# Editing a nanobody against Cas2

The surface this nanobody covered on Cas2, a CRISPR-associated endoribonuclease from Pseudomonadota, was built largely from β-strands, with loops and a helix at its margins. It mixed exposed hydrophobic side chains with positively charged arginines. A structure prediction model supplied every structure and every effect on binding described here, and none was measured.

Target sequence: MQADEVRFMWLMVFFDLPTRTKPQRRRANRFRQFLKKDGYIMLQFSVYARVCRGQDAVDKHVRRVRTSLPKEGSVRTLQVTDRQYGRMELMLGIAPKTEEIGSSQMVLL

Starting nanobody (VHH): DVQLVESGGGLVQPGGSLRLSCAASESLFSLGSMAWYRQGPGEQRELVAVIFDNGGTDYADSVKGRFTISRDNAKNMVYLLMSNLRPEDTAVYYCNRGAFYPWGQGTQVTVSS

A model of the two together, with the target as the first chain:
Amino acid sequence: MQADEVRFMWLMVFFDLPTRTKPQRRRANRFRQFLKKDGYIMLQFSVYARVCRGQDAVDKHVRRVRTSLPKEGSVRTLQVTDRQYGRMELMLGIAPKTEEIGSSQMVLL
Amino acid sequence: DVQLVESGGGLVQPGGSLRLSCAASESLFSLGSMAWYRQGPGEQRELVAVIFDNGGTDYADSVKGRFTISRDNAKNMVYLLMSNLRPEDTAVYYCNRGAFYPWGQGTQVTVSS
Repeated sequence: MQADEVRFMWLMVFFDLPTRTKPQRRRANRFRQFLKKDGYIMLQFSVYARVCRGQDAVDKHVRRVRTSLPKEGSVRTLQVTDRQYGRMELMLGIAPKTEEIGSSQMVLL
Repeated sequence: DVQLVESGGGLVQPGGSLRLSCAASESLFSLGSMAWYRQGPGEQRELVAVIFDNGGTDYADSVKGRFTISRDNAKNMVYLLMSNLRPEDTAVYYCNRGAFYPWGQGTQVTVSS
């Protein structure tokens, strides 16, 4: 690889937000809508990912998450390269049920 | 279930152009970002272009200025216009959303004199 080539990265966002009360559910929904509008896809409940071109894009989107943080709960971010992201495995448990990933997908191969 | 079908590939000379198409079932309209990937002989699949819901785009350095990704949400289509093609662009091209869907068969692009 040439030294100045910019690689694609993925910014993963993991959150644990309270949803017991109506105001808590509204705030959690606003955060999910922020992520969707900012270009993220939902991998599973409370786990979102956005493709980013290079470190500058990752840093930009980390700052946008920081400024949009909910008042309560926790949010974690992790950047990985596109190659690392592509190695992600879906592993299903003892009860054979296709996990819903994203907004409305069920995939049987 | 969303199914993705790539088309538009073929044999073309260096410097030529091709337009790839990605057709999806009707749910692509609200699916978020979409991307084109390619896999050359003996290589790993690499992301070459992405388009977001708001119309923003990003490209790998190897194709920037030569490839243009676009989408038509009303028709559930994503496109890749490839210009000034080079032999190193030879690959099977796939569309997907962050490897979210099963990979299709792709469409072969061969750039040769």

Residues are numbered sequentially along each chain, without an antibody numbering scheme. Each variant was made from the running best, initially the starting nanobody, and compared with it. Edits always refer to the binder.

## V50I

V50, in CDR2, rested against target V51 on a strand. The V50I variant was scored against the running best, and its predicted binding was judged far worse. The model could no longer place the binder with confidence. Isoleucine is only one carbon larger than valine, so this hydrophobic contact may have had little room to spare.

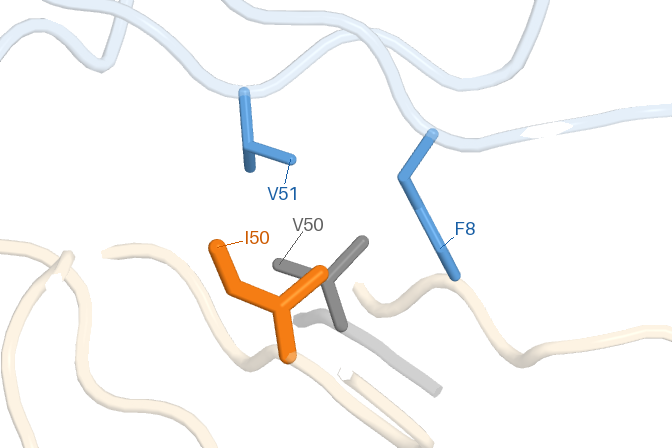
V50I near target F8 and V51, with the old side chain in gray, the new one in orange and target residues in blue. Here and below, any dashes link polar atoms that lie close in one sampled model; the description keeps to bonds found in a majority of the models.

## F52S/F100L

F52, in CDR2, lay across target G39, R50 and V51, while F100, in CDR3, met target loop residues I101 and G102. The double substitution was predicted to reduce affinity sharply, and no reliable binding mode emerged. Both edits removed an aromatic ring and probably some buried surface, although their effects could not be separated.

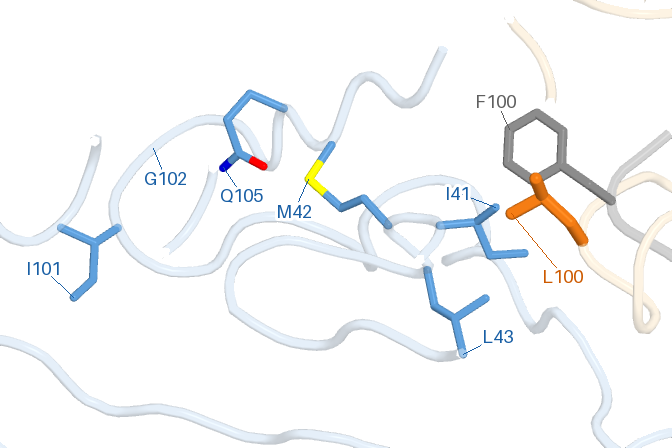
F100L beside target I41, M42, L43, I101, G102 and Q105.

## S33Y/F52Q

S33, in CDR1, only grazed target G39 and I41, and F52 covered the neighboring patch from G39 to V51. In the model, S33Y/F52Q appeared highly detrimental to binding, leaving the binder's position uncertain. Tyrosine may have crowded a small space, or polar glutamine may have been a poor replacement for the ring.

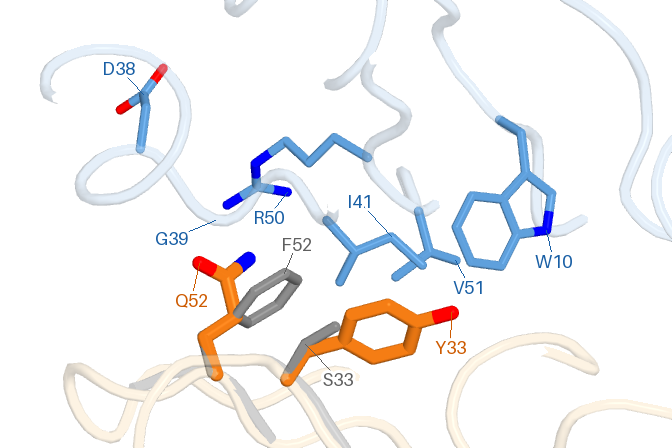
S33Y/F52Q laid onto the earlier design's pose, near target G39, I41, R50 and V51.

## D58F/Y101R

D58, in CDR2, sat against target strand residues F8 and R53, whereas binder Y101, in CDR3, had no consistent target contact. Introducing D58F/Y101R greatly decreased predicted affinity, and the complex could not be modelled reliably. Phenylalanine might seem a natural partner for F8, but it removed a negative charge near R53. The added arginine could also have contributed.

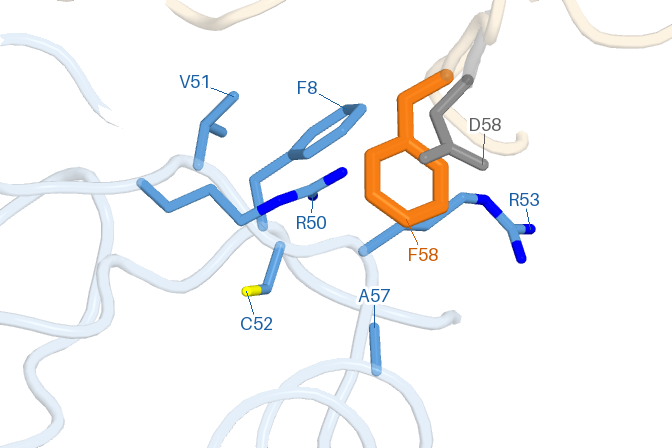
D58F laid onto the earlier design's pose, with target F8, V51 and R53 among the residues drawn.

## D58W/P102V

This pair replaced D58, beside target F8 and R53, and binder P102, a CDR3 residue that brushed target Q105. When the variant was scored against the running best, its computed binding was much poorer, with no trustworthy placement. Tryptophan may have been too bulky for the aspartate's site, and losing proline may have loosened CDR3.

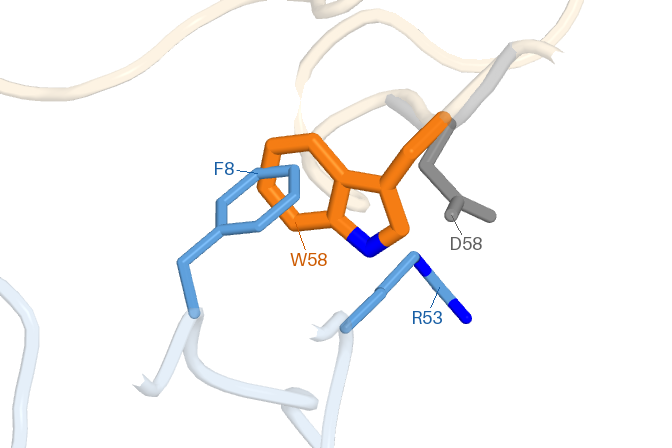
D58W laid onto the earlier design's pose, next to target F8 and R53.

## F52Y

This edit added only a hydroxyl to the ring that lay on target G39, R50 and V51. The substitution was predicted to reduce affinity severely, and the model found no convincing pose. As a single edit, it showed that aromatic character alone was insufficient here. The hydroxyl may have lacked either space or a hydrogen-bonding partner.

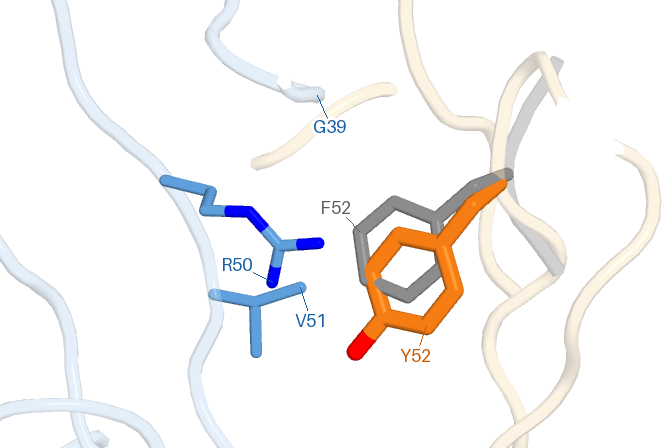
F52Y with target G39, R50 and V51.

## D58Q

Glutamine replaced the aspartate lying against target F8 and R53, making the side chain longer and neutral but still polar. D58Q appeared strongly detrimental to predicted binding, and the docking became uncertain. Position 58 was therefore sensitive in its own right, perhaps because a short acid suited the space beside a target arginine.

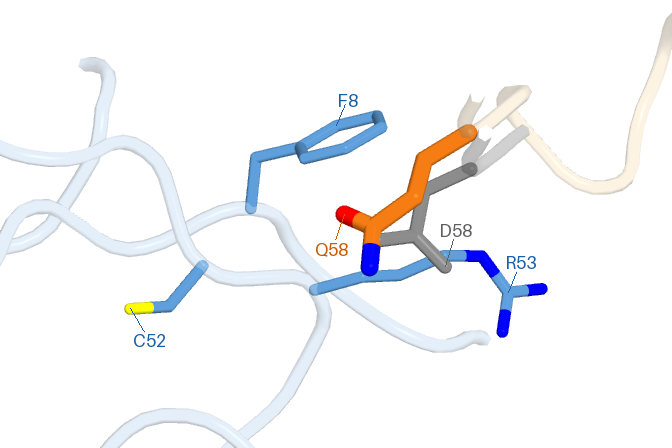
D58Q near target F8, C52 and R53.

## F29L/D58I

F29, in CDR1, had no lasting contact with the target, while D58 touched F8 and R53. Introducing F29L/D58I lowered predicted affinity by a wide margin, and no dependable complex resulted. Isoleucine offered nonpolar surface to F8 but no charge to complement R53. An indirect effect of F29L on the shape of CDR1 remained possible.

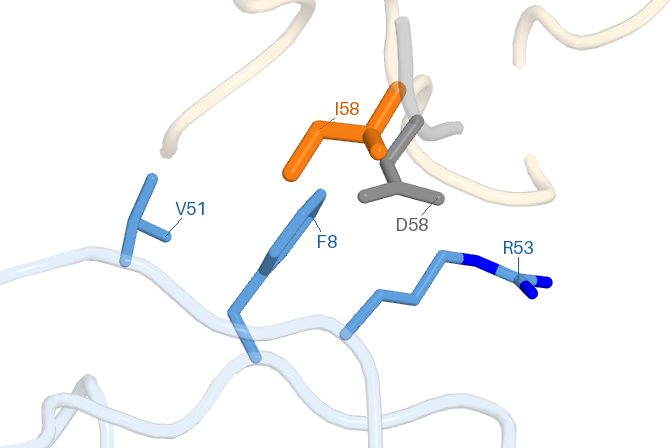
D58I beside target F8, V51 and R53.

## F100Y/P102M

Both edits fell in CDR3, where binder F100 leaned on target I101 and G102 and binder P102 lightly touched target Q105. Scored against the running best, the variant was predicted to bind far worse, and its orientation was unresolved. A hydroxyl on a nonpolar contact or a more flexible loop could each have been responsible.

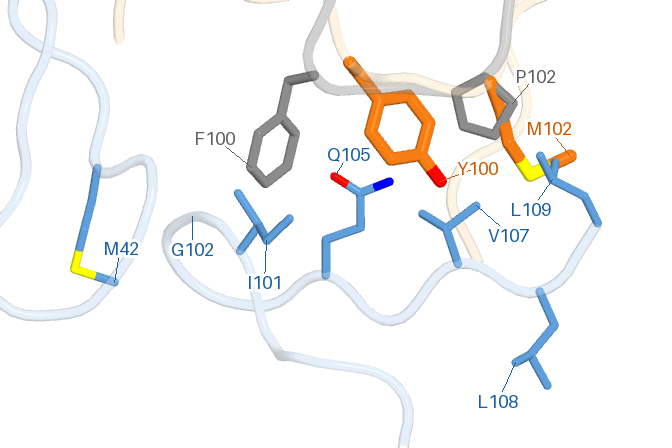
F100Y/P102M laid onto the earlier design's pose, near target M42, I101, G102 and Q105.

## D58R/Y101F

D58R reversed the charge next to target F8 and R53, and Y101F removed a hydroxyl from a binder residue with no steady target contact. The pair was predicted to reduce affinity drastically, with no credible pose remaining. Repulsion between the new arginine and R53 was a plausible cause, although neither edit was tested alone.

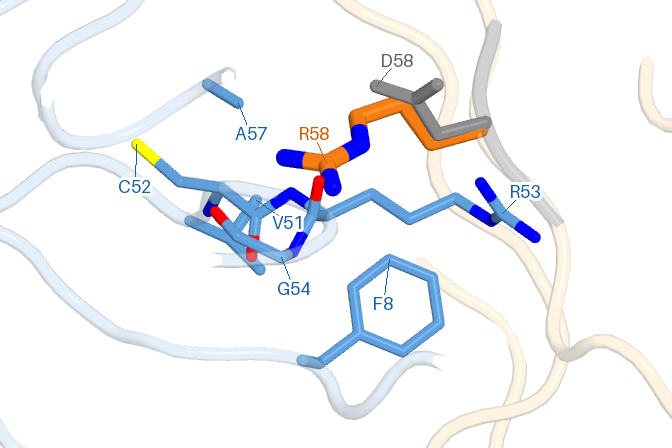
D58R laid onto the earlier design's pose, with target F8, R53 and nearby residues.

## D58K/Y59G

These adjacent CDR2 residues both engaged target R53: D58 lay against it and F8, while Y59 hydrogen-bonded to it through the backbone. D58K/Y59G appeared very harmful to modelled binding, and the binder could not be positioned reliably. Lysine brought a like charge toward R53. Glycine kept the backbone atoms needed for the hydrogen bond but may have made them too mobile.

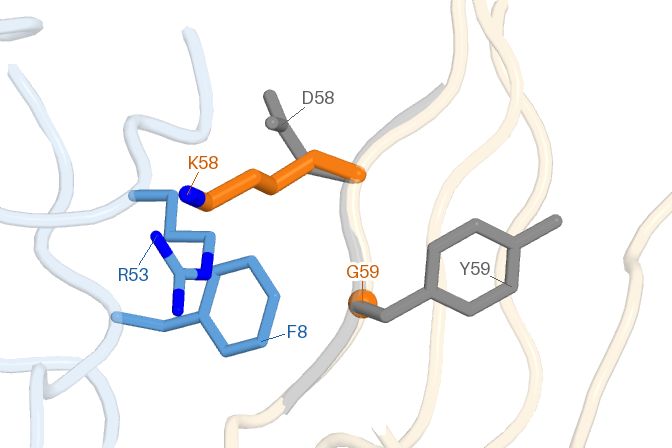
D58K/Y59G laid onto the earlier design's pose, beside target F8 and R53.

## L31Q/R97L

L31, in CDR1, skimmed target I41, and R97, in CDR3, rested on the same strand residue. Introducing L31Q/R97L increased predicted affinity, and this variant became the running best.

The pose shifted. Q31 hydrogen-bonded to the backbone of target M42 and contacted G102, while L97 reached target W10 as well as I41. Leucine probably suited this hydrophobic patch better than a charged arginine, and glutamine's amide could satisfy an exposed backbone group. The credit belonged to the pair, since neither edit was made alone.

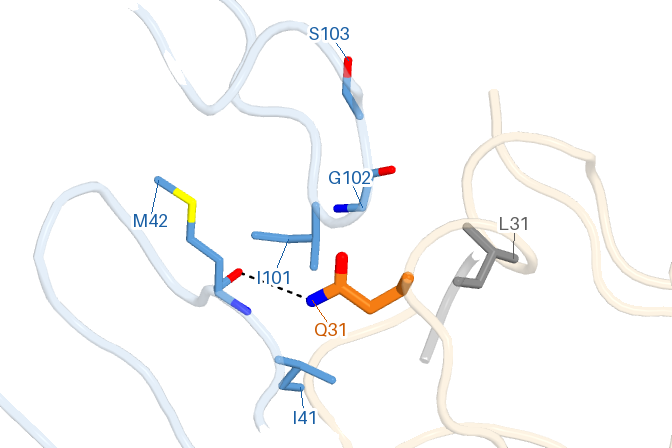
L31Q near target I41, M42, I101, G102 and S103.

## S27Q

S27, in CDR1, made only glancing contact with target S103. The S27Q variant was scored against the running best, and its predicted binding was judged about equivalent, so the edit was not kept. Q27 found no stable partner, as might be expected at the rim of an interface. Elsewhere, binder D61 came near the like-charged target E5, with no evident net cost.

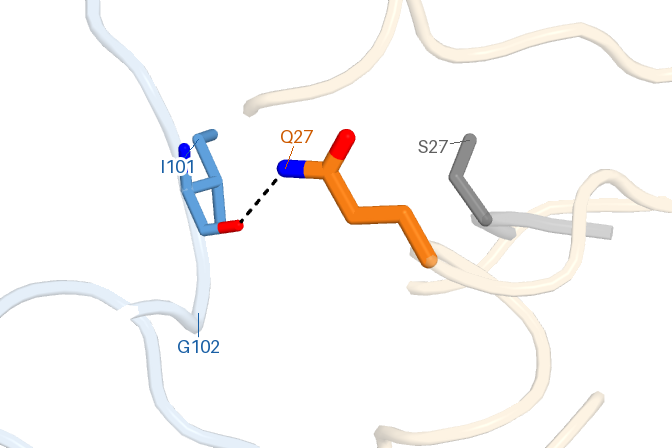
S27Q with target I101 and G102.

## G98S

In the running best, CDR3 residue G98 lightly touched target W10 and Y85. The G98S substitution was predicted to reduce affinity and was set aside. S98 pressed against Y85 and hydrogen-bonded to the backbone of target G86, but binder F52 lost its contact with G39. Making room for even a small side chain may have disturbed the fit elsewhere, outweighing the new bond.

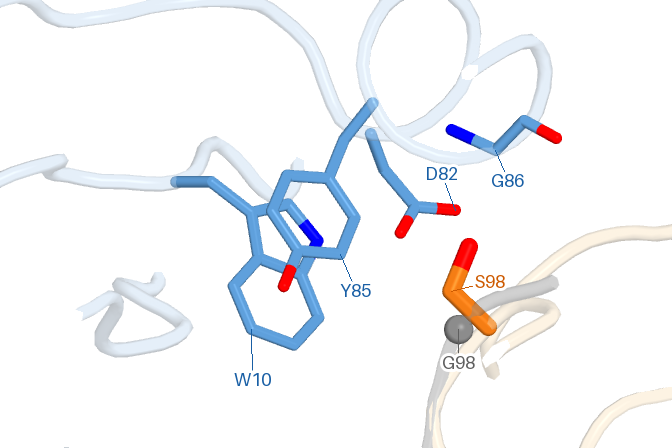
G98S among target W10, D82, Y85 and G86.

## F52P/Y101W

F52 still covered target G39, R50 and V51, and binder Y101 still lacked a steady partner. F52P/Y101W appeared severely detrimental to predicted binding. P52 retained only a faint touch on G39, and W101 made no consistent contact. The lost packing against R50 and V51 was the likelier cause, in keeping with the other variants that replaced F52.

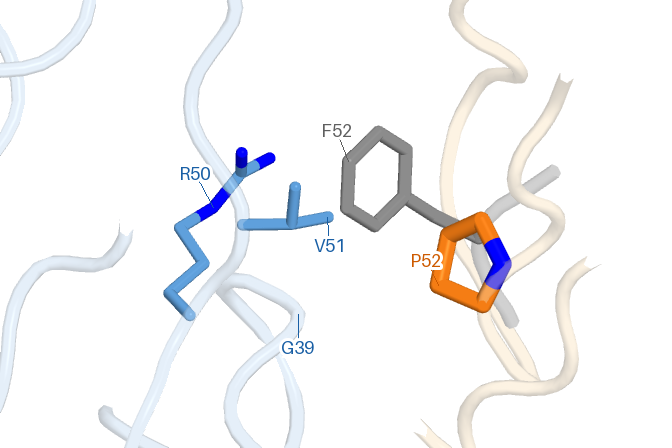
F52P with target G39, R50 and V51.

## S33P

S33, in CDR1, remained in marginal contact with target G39 and I41. Introducing S33P increased predicted affinity, and the variant became the running best, carrying L31Q/R97L with it.

P33 settled against I41, the pose shifted, and framework residue L47 regained a contact with target D82 seen in the starting design. Proline's compact nonpolar ring probably fitted I41 without the bulk of the tyrosine tried earlier. It may also have steadied the binder's backbone.

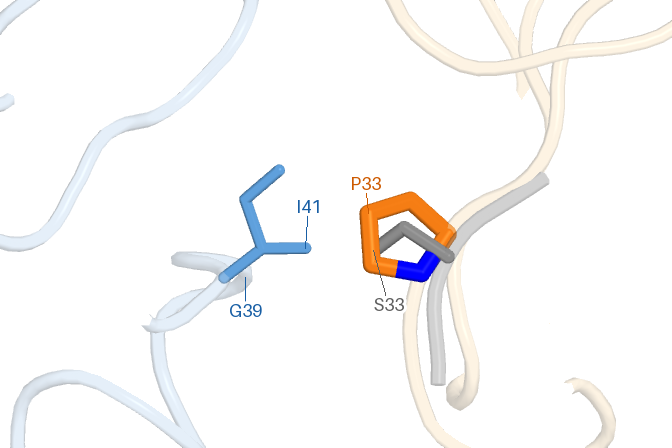
S33P beside target G39 and I41.

## D58E/L97R

D58E lengthened the acid beside target F8 and R53, while L97R restored the original arginine where leucine had contacted target W10 and I41. Scored against the running best, the variant was predicted to bind worse and was not kept.

E58 preserved the contacts with F8 and R53, but R97 touched only I41. The pose moved, and binder F100 lost the contact it had by then formed with I41. This was consistent with a preference for leucine at 97, although the longer glutamate may have shared the blame.

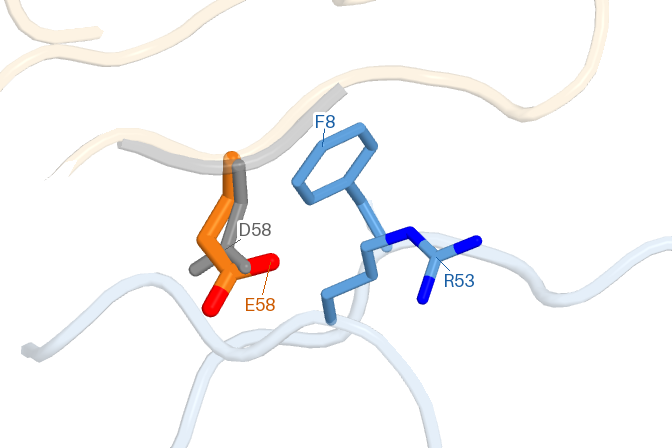
D58E next to target F8 and R53.

## D58Q with Q31, P33 and L97 in place

D58 still lay against target F8 and R53 when glutamine was tried in this newer background. The substitution was again predicted to reduce affinity, though less severely than before. This time the pose held and Q58 touched both target residues, so the contacts alone did not explain the decline. Loss of the negative charge near R53 was a reasonable inference.

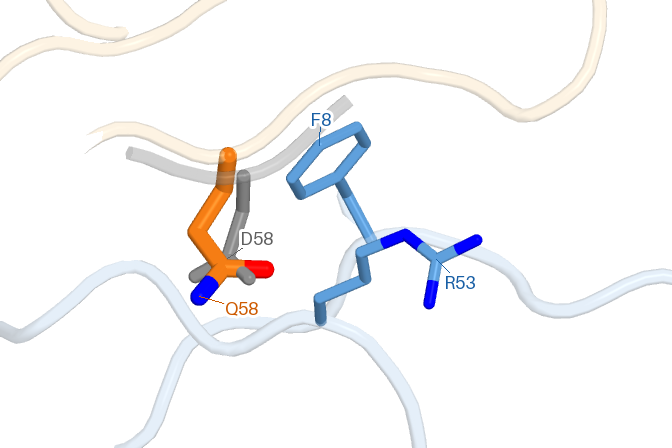
D58Q with target F8 and R53.

## D58W/P102V with Q31, P33 and L97 in place

This pair again replaced D58, beside target F8 and R53, and binder P102, which now grazed target I101. D58W/P102V appeared highly detrimental to predicted binding, and the model could not settle on a pose. The edits retained elsewhere evidently could not offset a bulky residue at 58 combined with the loss of the CDR3 proline.

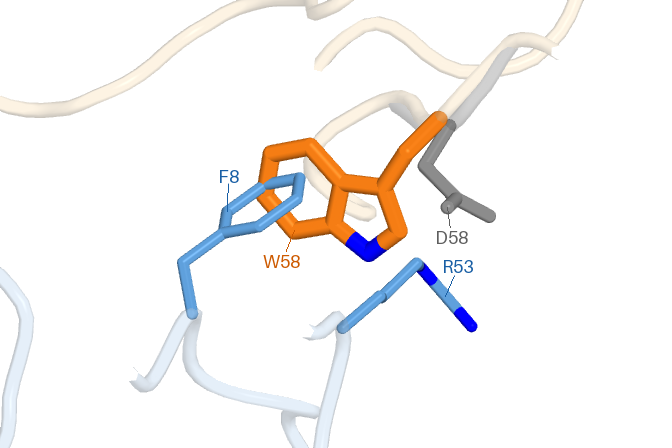
D58W laid onto the earlier design's pose, near target F8 and R53.

## The resulting design

The best design overall carried L31Q/S33P/R97L. It was predicted to bind far better than the starting nanobody, although its modelled interface was only moderately confident.

Final sequence: DVQLVESGGGLVQPGGSLRLSCAASESLFSQGPMAWYRQGPGEQRELVAVIFDNGGTDYADSVKGRFTISRDNAKNMVYLLMSNLRPEDTAVYYCNLGAFYPWGQGTQVTVSS

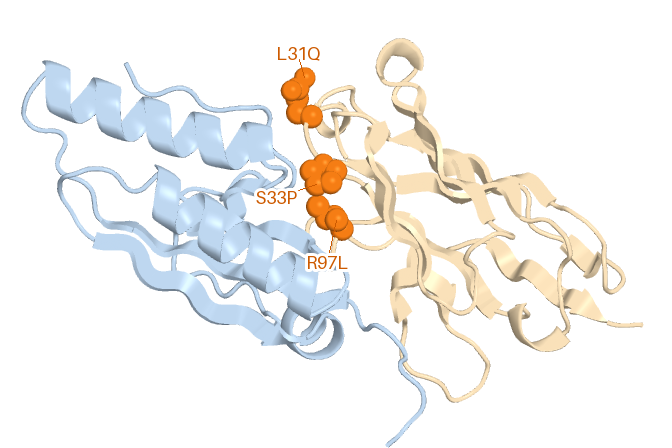
The whole final complex, with the target in pale blue, the binder in pale orange and side chains that differ from the start as orange spheres.

## What this target wants from a binder

The predictions favored nonpolar side chains on the strand patch around target I41. In the final model, binder P33 touched I41, L97 covered W10 and I41, and F100 lay on I41 and L43. Q31 arrived together with L97, but its hydrogen bond was not among the final model's main contacts, so its own value remained uncertain.

In CDR2, the predictions favored the original residues: valine at 50 against target V51, phenylalanine at 52 across G39, R50 and V51, and a short acid at 58 beside F8 and R53. Target R53 also formed a hydrogen bond with the Y59 backbone and a salt bridge with framework D61, although the like-charged binder K64 stood nearby. Among the other framework residues, Q44 hydrogen-bonded to target R83 and L47 contacted F8 and D82. These framework positions were never varied.

The changes to avoid, according to the predictions, were extra bulk at 50, a hydroxyl or loss of the ring at 52, removal of the charge at 58, and even a small side chain in place of G98. Variants that replaced binder F100 or P102 also fared poorly, though always alongside another edit. The modelled gains came from improving light contacts around target I41 while leaving CDR2 intact.